Designing a minibinder against a Bacteroidales MORN repeat variant

The starting design is a helical minibinder of 64 residues, and the modelling cannot say with confidence how it sits on its target, a MORN repeat variant from Bacteroidales. Every structure and every effect on binding described here comes from computation, not from experiment.

Target sequence: MKPRVDSRVETIRREITKSRIDEVVGDIYIIYTSAKIGFGEAIYDKGSYFKVVKNYYPSKSIETKGVAFNEGTPVGIWYYFDESGHLTKEENSDEGYDFSPDDIIAYCVKHKIKLPKGYHDSGFHTRVMKQELDGKKVWTIWHQVVGDKIEEIVLDGKTGRELKKRIIPFHNP

Starting design: MVEELFRLFDENRQDIQEAYDVALQLARIFPSIKSEKIKKRILEILEIVFDEEEIEELIFGRDR

Modelled complex:
């Protein structure tokens, strides 16, 4: 179910005429973004927990690309390029996370936590992040449990053991 | 809330779409921020994403 991203150099082929362009092609939802620092391309698949992220220099040459949770952190190998198109770095974003992205999906299914599939533009959606707390790599999951309440779950990055859970207030006084 | 936006920016700055969206949210709330320290931090983030003219338009609505 995880989309494929490879190490080949590429150039954004879409002419970006405004700061954001949304495209729909069947089950694929694509968002193009234009900013001072370059161009972004985010590719969502209706049946997937993951999106493809591509970032381009202002010159339109690929700068970085990889896969991420639709609402969350990078996963797998990310590829980095210089502006001349040379691959300069491959980074395993899951290093130190023996409890893998697939394990996170299984955890969420088991605990009836709804991870978003595809693109959704409104409402709160479960968010998954990699964090480092007191030198320990952890997964943090935020999901809605009652109307306006969010449950935060922290899992050990290596074992998936629940380290803590808490309810976060919907709004601060 | 502004602290959450700062954290989101730092965690997602290698995703241009996410960085852009967070920067826009920071620009939108900028007029309501009272702390000069927080305002300075917002402006530093906006300078990563936008040029000077864009920042002036987003925050002050000036035509230059």
């Amino acid at each position: 179910m995880k989309p494929r991203v490879d190490s080949r150099v590429e150039t954004i082929r879409r002419e970006i005429t405004k700061s954001r362009i949304d495209e729909v092609v069947g089950d694929i939802y694509i968002i193009y973004t234009s900013a001072k620092i370059g161009f972004g391309e985010a590719i969502y698949d209706k049946g997937s927990y993951f999106k493809v992220v591509k970032n381009y220099y202002p010159s339109k040459s690929i700068e970085t690309k990889g896969v991420a949770f639709n609402e969350g952190t990078p996963v797998g190998i990310w590829y980095y390029f210089d502006e001349s198109g040379h691959l300069t770095k491959e980074e395993n974003s899951d290093e130190g996370y023996d409890f893998s992205p697939d394990d996170i999906i299984a955890y969420c299914v088991k605990h009836k936590i709804k991870l978003p599939k595809g693109y959704h533009d409104s409402g709160f959606h479960t968010r998954v992040m990699k964090q480092e707390l007191d030198g320990k790599k952890v997964w943090t999951i935020w999901h809605q449990v009652v109307g306006d309440k969010i449950e935060e779950i922290v899992l050990d990055g290596k074992t998936g053991r629940e380290l803590k859970k808490r309810i976060i207030p919907f709004h601060n006084p | 809330m502004v602290e959450e936006l700062f954290r989101l920016f730092d965690e997602n700055r290698q995703d241009i779409q996410e960085a852009y969206d967070v920067a826009l949210q920071l620009a939108r709330i900028f007029p309501s921020i009272k702390s000069e320290k927080i305002k300075k931090r917002i402006l530093e983030i906006l300078e990563i994403v936008f040029d000077e003219e864009e920042i002036e338009e987003l925050i002050f609505g000036r035509d230059r």

Each candidate carries one or more replacements in the binder and is compared with the working design, the best one so far.

Problem: What does I55V do, shortening a branched side chain in the binder's fourth helix?

Solution: It is predicted to be harmless but brings no gain, so it is not kept. Neither version has a reliable placement on the target, leaving no contacts to interpret.

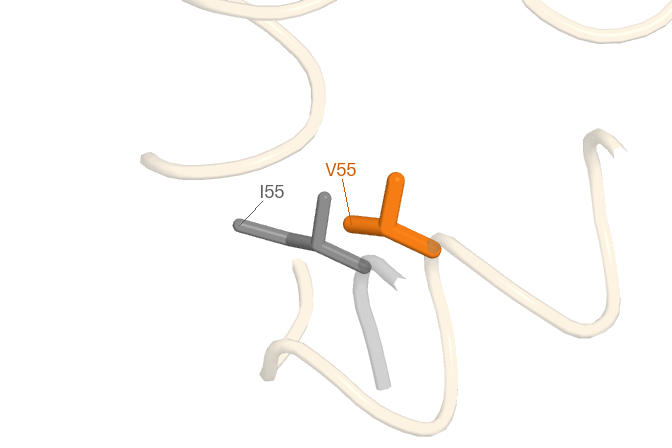
I55V, with the old side chain gray and the new one orange; target residues, blue in close-ups, are too distant to be drawn here. Throughout, dashed lines are the polar contacts of just the one model drawn; some don't hold up in repeat predictions, and the text doesn't count them.

Problem: How does I16Q/D21E fare, making one side chain polar and lengthening an acidic one in the second helix?

Solution: Predicted affinity falls, and the pair is dropped. The pose is uncertain before and after. Losing a hydrophobic isoleucine may be costly, but neither replacement can be blamed separately.

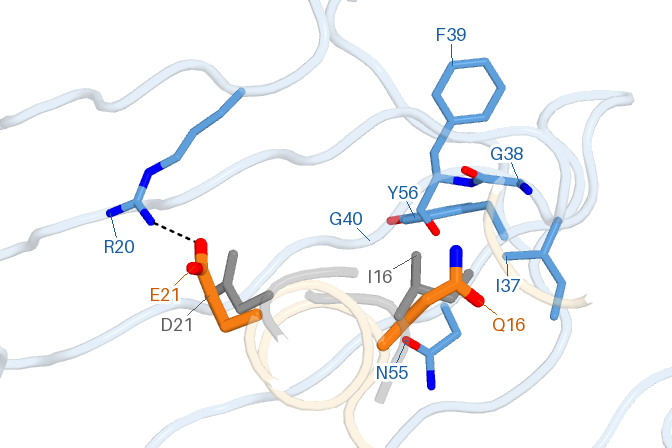
I16Q/D21E, with target residues including R20, I37, F39 and N55.

Problem: Does a more flexible hydrophobic side chain in the first helix, L8M, make a difference?

Solution: Predicted affinity holds about level, and leucine stays. Whereas the working design has no settled pose, this candidate's M8 grazes target R127, apparently too lightly to matter.

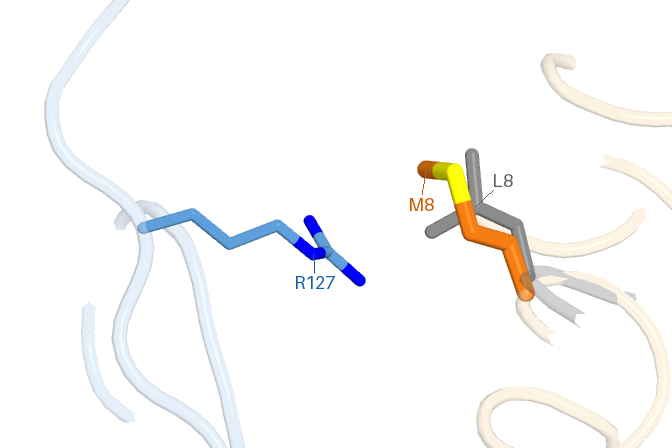
L8M beside target R127.

Problem: What follows from R7P, also in the first helix?

Solution: The replacement is computed to be unfavorable and is discarded. No dependable contacts explain this, though proline lacks the backbone hydrogen used in helical hydrogen bonds and may disturb the helix.

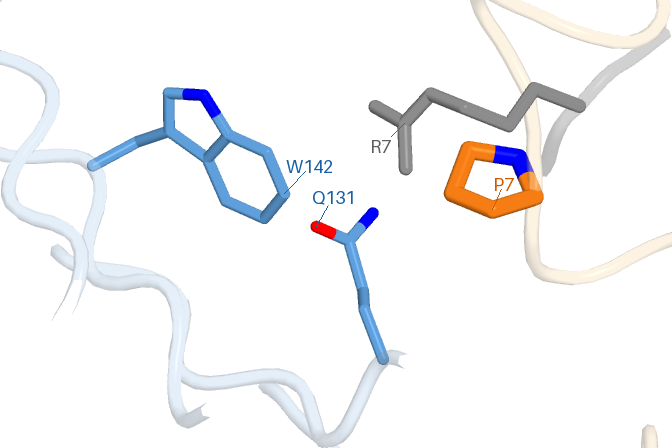
R7P with target Q131 and W142.

Problem: What about R7K, which preserves the positive charge at that position?

Solution: It roughly ties with the working design by the score and is not adopted. The pose remains unresolved. Lysine, like arginine, suits a helix, which fits the idea that proline's trouble lies in the backbone.

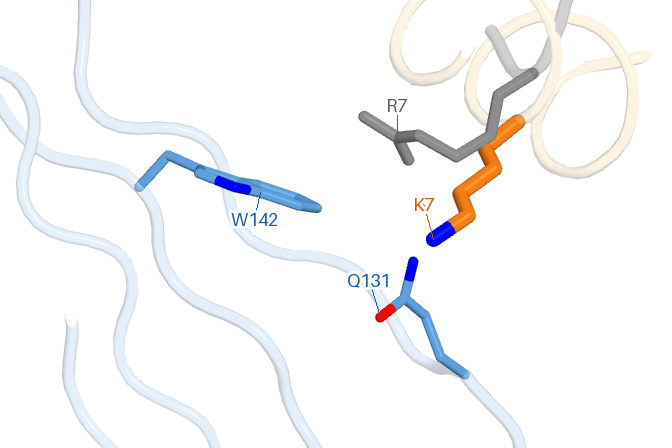
R7K with target Q131 and W142.

Problem: What happens with R7K/Q17M, which also trades an amide in the second helix for a nonpolar side chain?

Solution: This candidate is inferior by the score and is set aside. Since R7K alone changes little, Q17M is the likelier cause. Glutamine's polar tip may be useful, although neither pose is firm enough to show how.

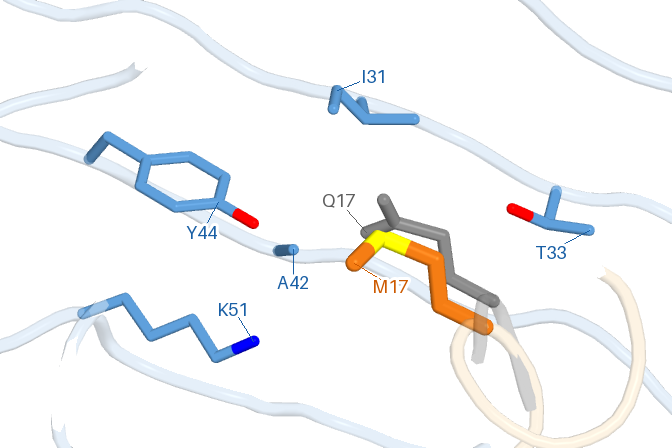
Q17M among target I31, T33, A42, Y44 and K51.

Problem: How does the binder respond to M1T/V49E, which alters its first residue and puts a negative charge in the third helix?

Solution: The modelled interaction gets weaker, so neither replacement is carried forward. Both remove hydrophobic character, but with two changes and no trustworthy pose, the cause stays open.

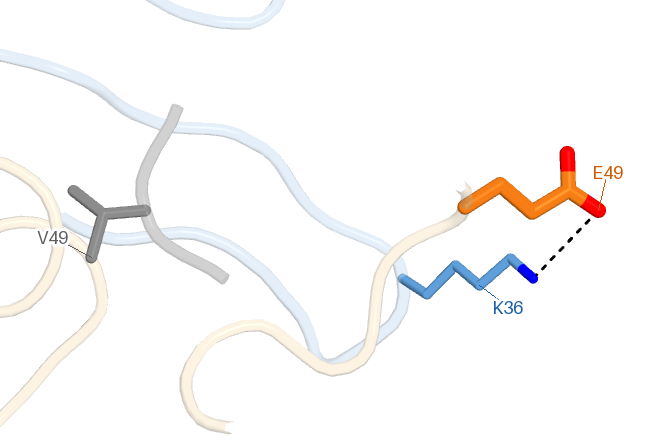
V49E near target K36, with the old binder laid onto the new pose.

Problem: What comes of E11A/N12D, which moves a negative charge one step along the first helix?

Solution: Predicted affinity is essentially unchanged, and the pair is left behind. The candidate's A11 brushes target M129, while its D12 lies at the edge of contact with target G72, P74 and M129. Such faint touches seem to add little, and the working design offers no firm pose to compare them with.

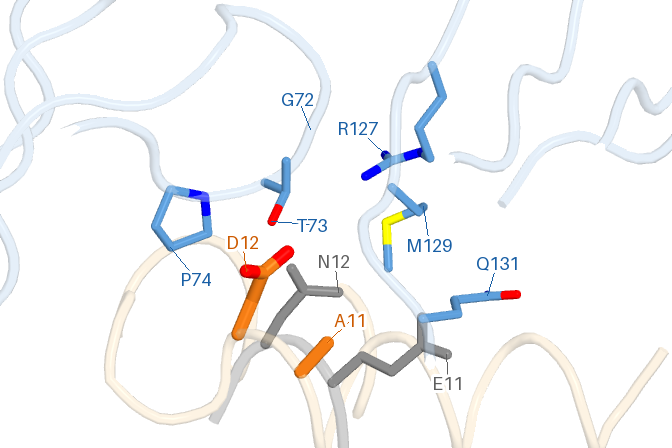
E11A/N12D, with target residues including G72, P74, R127 and M129.

Problem: What if a third-helix position becomes aromatic, through V49F?

Solution: The change is computed to be neutral, and valine remains. The position seems to tolerate a larger hydrophobic group, but the binder still finds no definite seat.

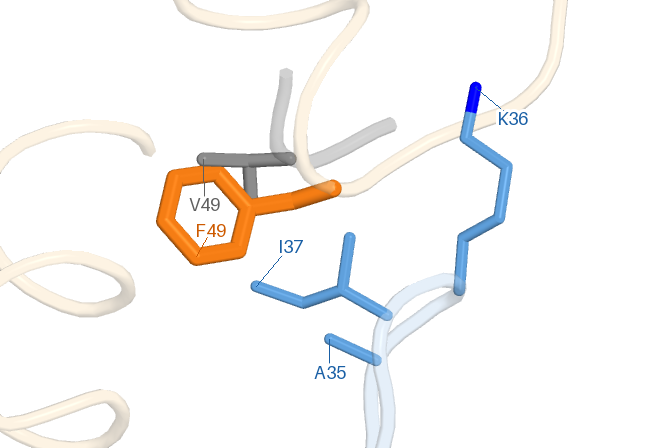
V49F with target A35, K36 and I37.

Problem: How does the neighboring replacement I48M fare, exchanging a branched hydrophobic side chain for an unbranched one?

Solution: The modelled interaction is about as strong as before, so isoleucine is retained. With the placement in doubt for both versions, the contacts offer no explanation.

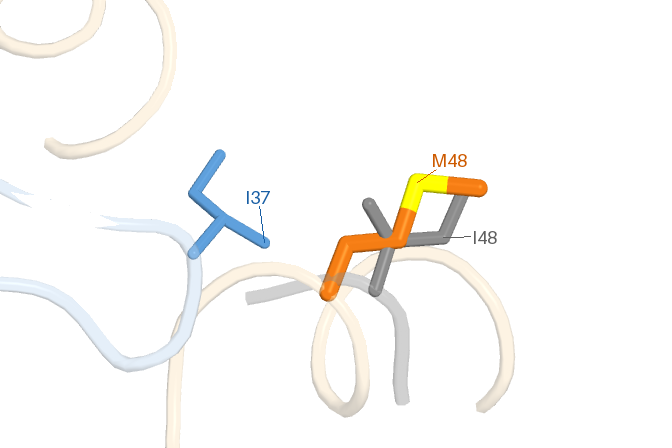
I48M near target I37.

Problem: What is the effect of Q14H, which puts an imidazole ring in the loop between the first two helices?

Solution: Predicted affinity rises sharply, and this candidate becomes the working design. With glutamine the binder has no reliable placement. Now H14 rests against target P74 and W78 and makes a hydrogen bond to the backbone of target G72, while its own backbone bonds to target N55. Flat rings pair well with proline and tryptophan, so histidine plausibly gives the loop an anchor that the flexible glutamine does not.

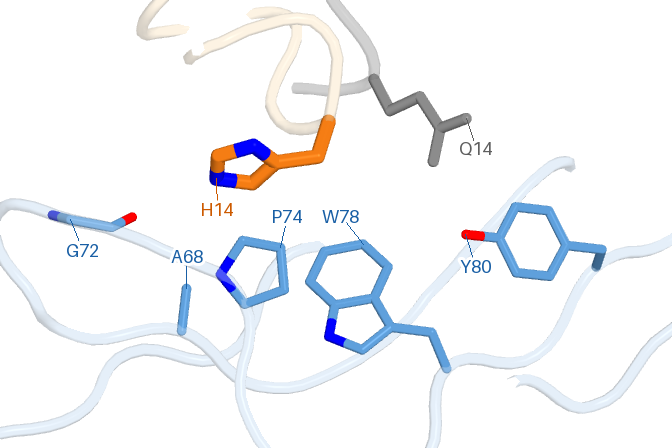
Q14H among target A68, G72, P74, W78 and Y80.

Problem: What does H14F do, making that ring larger and nonpolar?

Solution: It is predicted to be helpful, and F14 enters the working design. The hydrogen bond to target G72 disappears, since a phenyl ring has no polar atoms to make it. The backbone bond to target N55 survives, as does the packing against P74 and W78, and the ring now reaches target A68 too. The inference is that covering this nonpolar patch is worth more than the lost hydrogen bond.

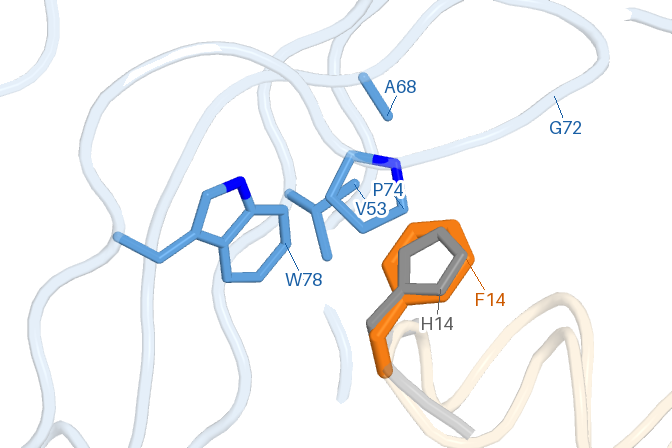
H14F among target V53, A68, G72, P74 and W78.

Problem: How does F14H/Y20T compare, with histidine in the loop and a smaller hydroxyl-bearing side chain in the second helix?

Solution: The combination is computed to be unfavorable and is rejected. H14 regains its bond to target G72 but gives up A68. Binder Y20 lies against target T33 and A35, whereas the short threonine reaches only T33, and binder I16 loses its own contact with T33. Histidine is already the poorer choice by the score, so the cost of Y20T, if any, cannot be separated out.

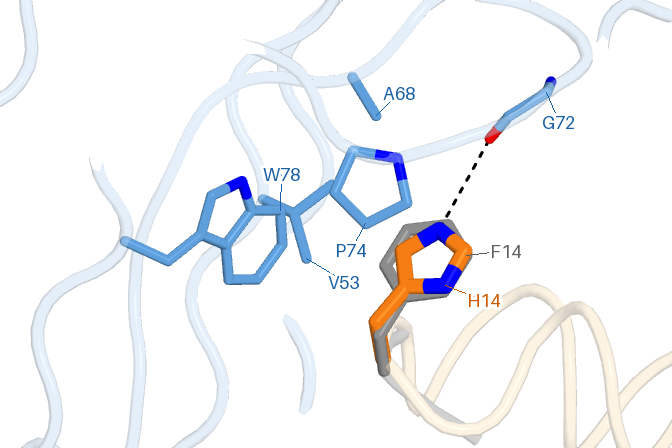
F14H with target V53, A68, G72, P74 and W78.

Problem: What does R7K do in a binder that carries F14?

Solution: Predicted affinity scarcely moves, and the working design stands. R7 has no lasting contact with the target, while K7 just skims target Q131. Binder E11 also picks up a hydrogen bond to Q131. A new hydrogen bond need not bring a net gain, perhaps because both partners could otherwise bond to water.

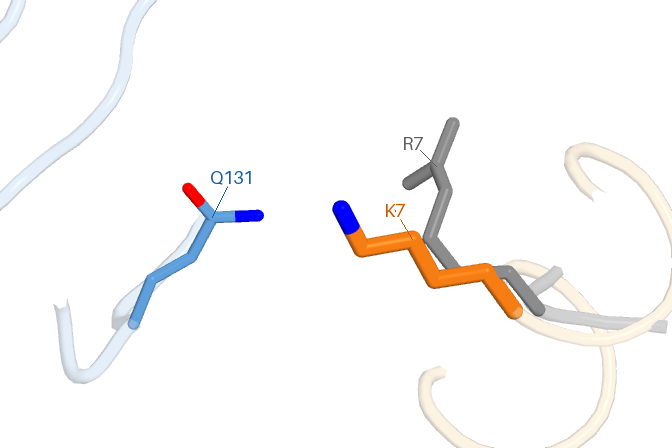
R7K beside target Q131.

Problem: What results from R7K/E18A, which also removes an acidic side chain from the second helix?

Solution: The modelled interaction gets stronger, and both replacements are carried forward. K7 makes only glancing contact with target Q131 and W142, where arginine has no steady partner. Binder E18 forms a salt bridge with target K51 but also sits near the negative charge of target E71. Alanine gives up both and hardly reaches K51. Because R7K alone is neutral on the same working design, the gain points to E18A, alone or together with the lysine. Relief from charge repulsion may outweigh the salt bridge, and alanine's preference for helices may contribute.

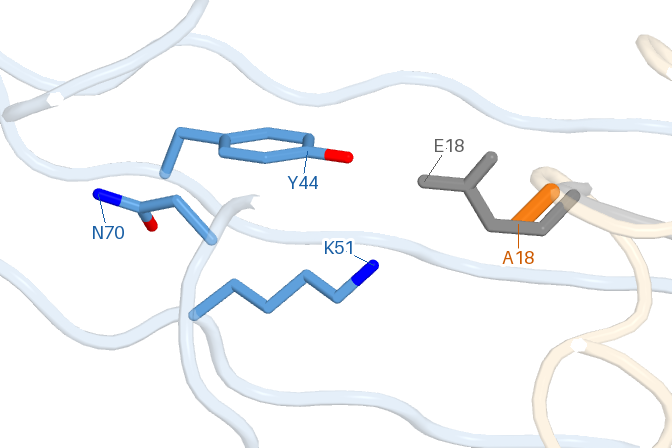
E18A with target Y44, K51 and N70.

Problem: How does D15N/E47L fare, removing one negative charge from the loop and another from the third helix?

Solution: It is predicted to be harmful, so both acids stay. Binder N15 still lies against target V53, but it cannot make the salt bridge that D15 forms with target K51. Binder Q17 also loses its hydrogen bond to target Y44. Position 47 bonds to target K36 through its backbone, which leucine does as well as glutamate. The contacts make D15N the likelier cause, though no candidate tests it alone.

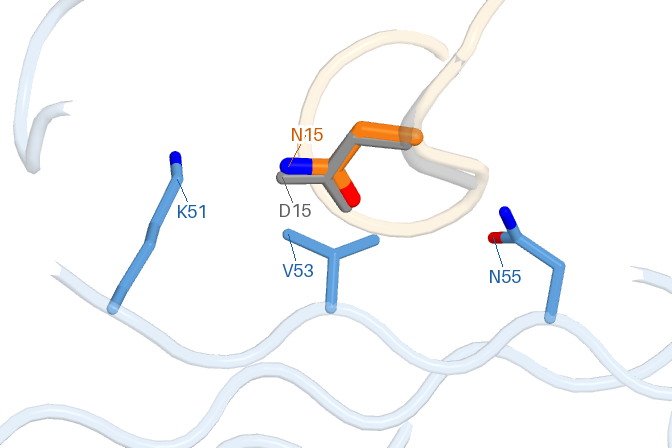
D15N with target K51, V53 and N55.

Problem: What happens with F14L, which gives the loop an aliphatic hydrophobic side chain?

Solution: Predicted affinity falls steeply, and phenylalanine is kept. L14 preserves the backbone bond to target N55 but leaves A68, P74 and W78, touching target Y80 instead. Binder Y20 also loses contact with target A35. Since histidine and phenylalanine both engage P74 and W78, the site appears to favor a flat aromatic ring, and hydrophobic character alone seems insufficient.

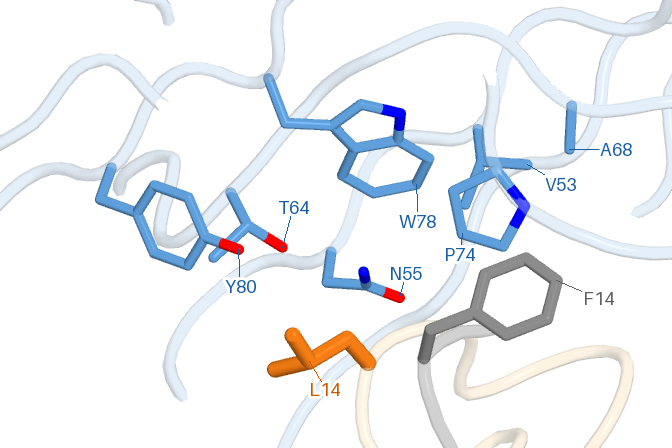
F14L, with target residues including N55, A68, P74, W78 and Y80.

The best design overall is the starting design with R7K/Q14F/E18A. It is far superior to the start by the score, and its interface is predicted with confidence.

Final design: MVEELFKLFDENRFDIQAAYDVALQLARIFPSIKSEKIKKRILEILEIVFDEEEIEELIFGRDR

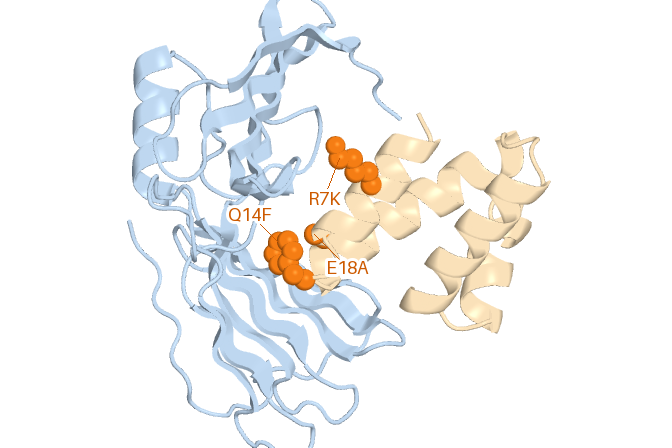
The whole final complex, with the target pale blue, the binder pale orange and the side chains that differ from the start as orange spheres.

Above all, the predictions favor an aromatic ring at binder position 14, lying against target A68, P74 and W78, with phenylalanine the best of the residues tried. The backbones of binder F14 and I16 both bond to target N55. Between them, an acid at position 15 pairs with target K51 and rests on V53.

In the second helix, the model supports a hydrophobic I16 against the target stretch from I37 to G40, and a Q17 that touches target I31 and A42 while its amide bonds to Y44. The large ring of binder Y20 covers target T33 and A35, and binder D21 pairs with target R20. These preferences, like that at position 15, are less certain, because each position is changed only alongside another.

The first helix extends the modelled interface, with binder L5 on target P173, binder L8 on target R127, and binder E11 forming a salt bridge with R127 while touching target M129. Binder E47 and V49 hold target K36 through their backbones, so their side chains may matter less.

The predictions argue against leucine or glutamine at position 14 and against proline at position 7. More tentatively, they disfavor an acid at position 18, close to target E71, and the loss of the acid at position 15. Near this part of the target, they favor a negative charge that can reach K51 without approaching another negative charge.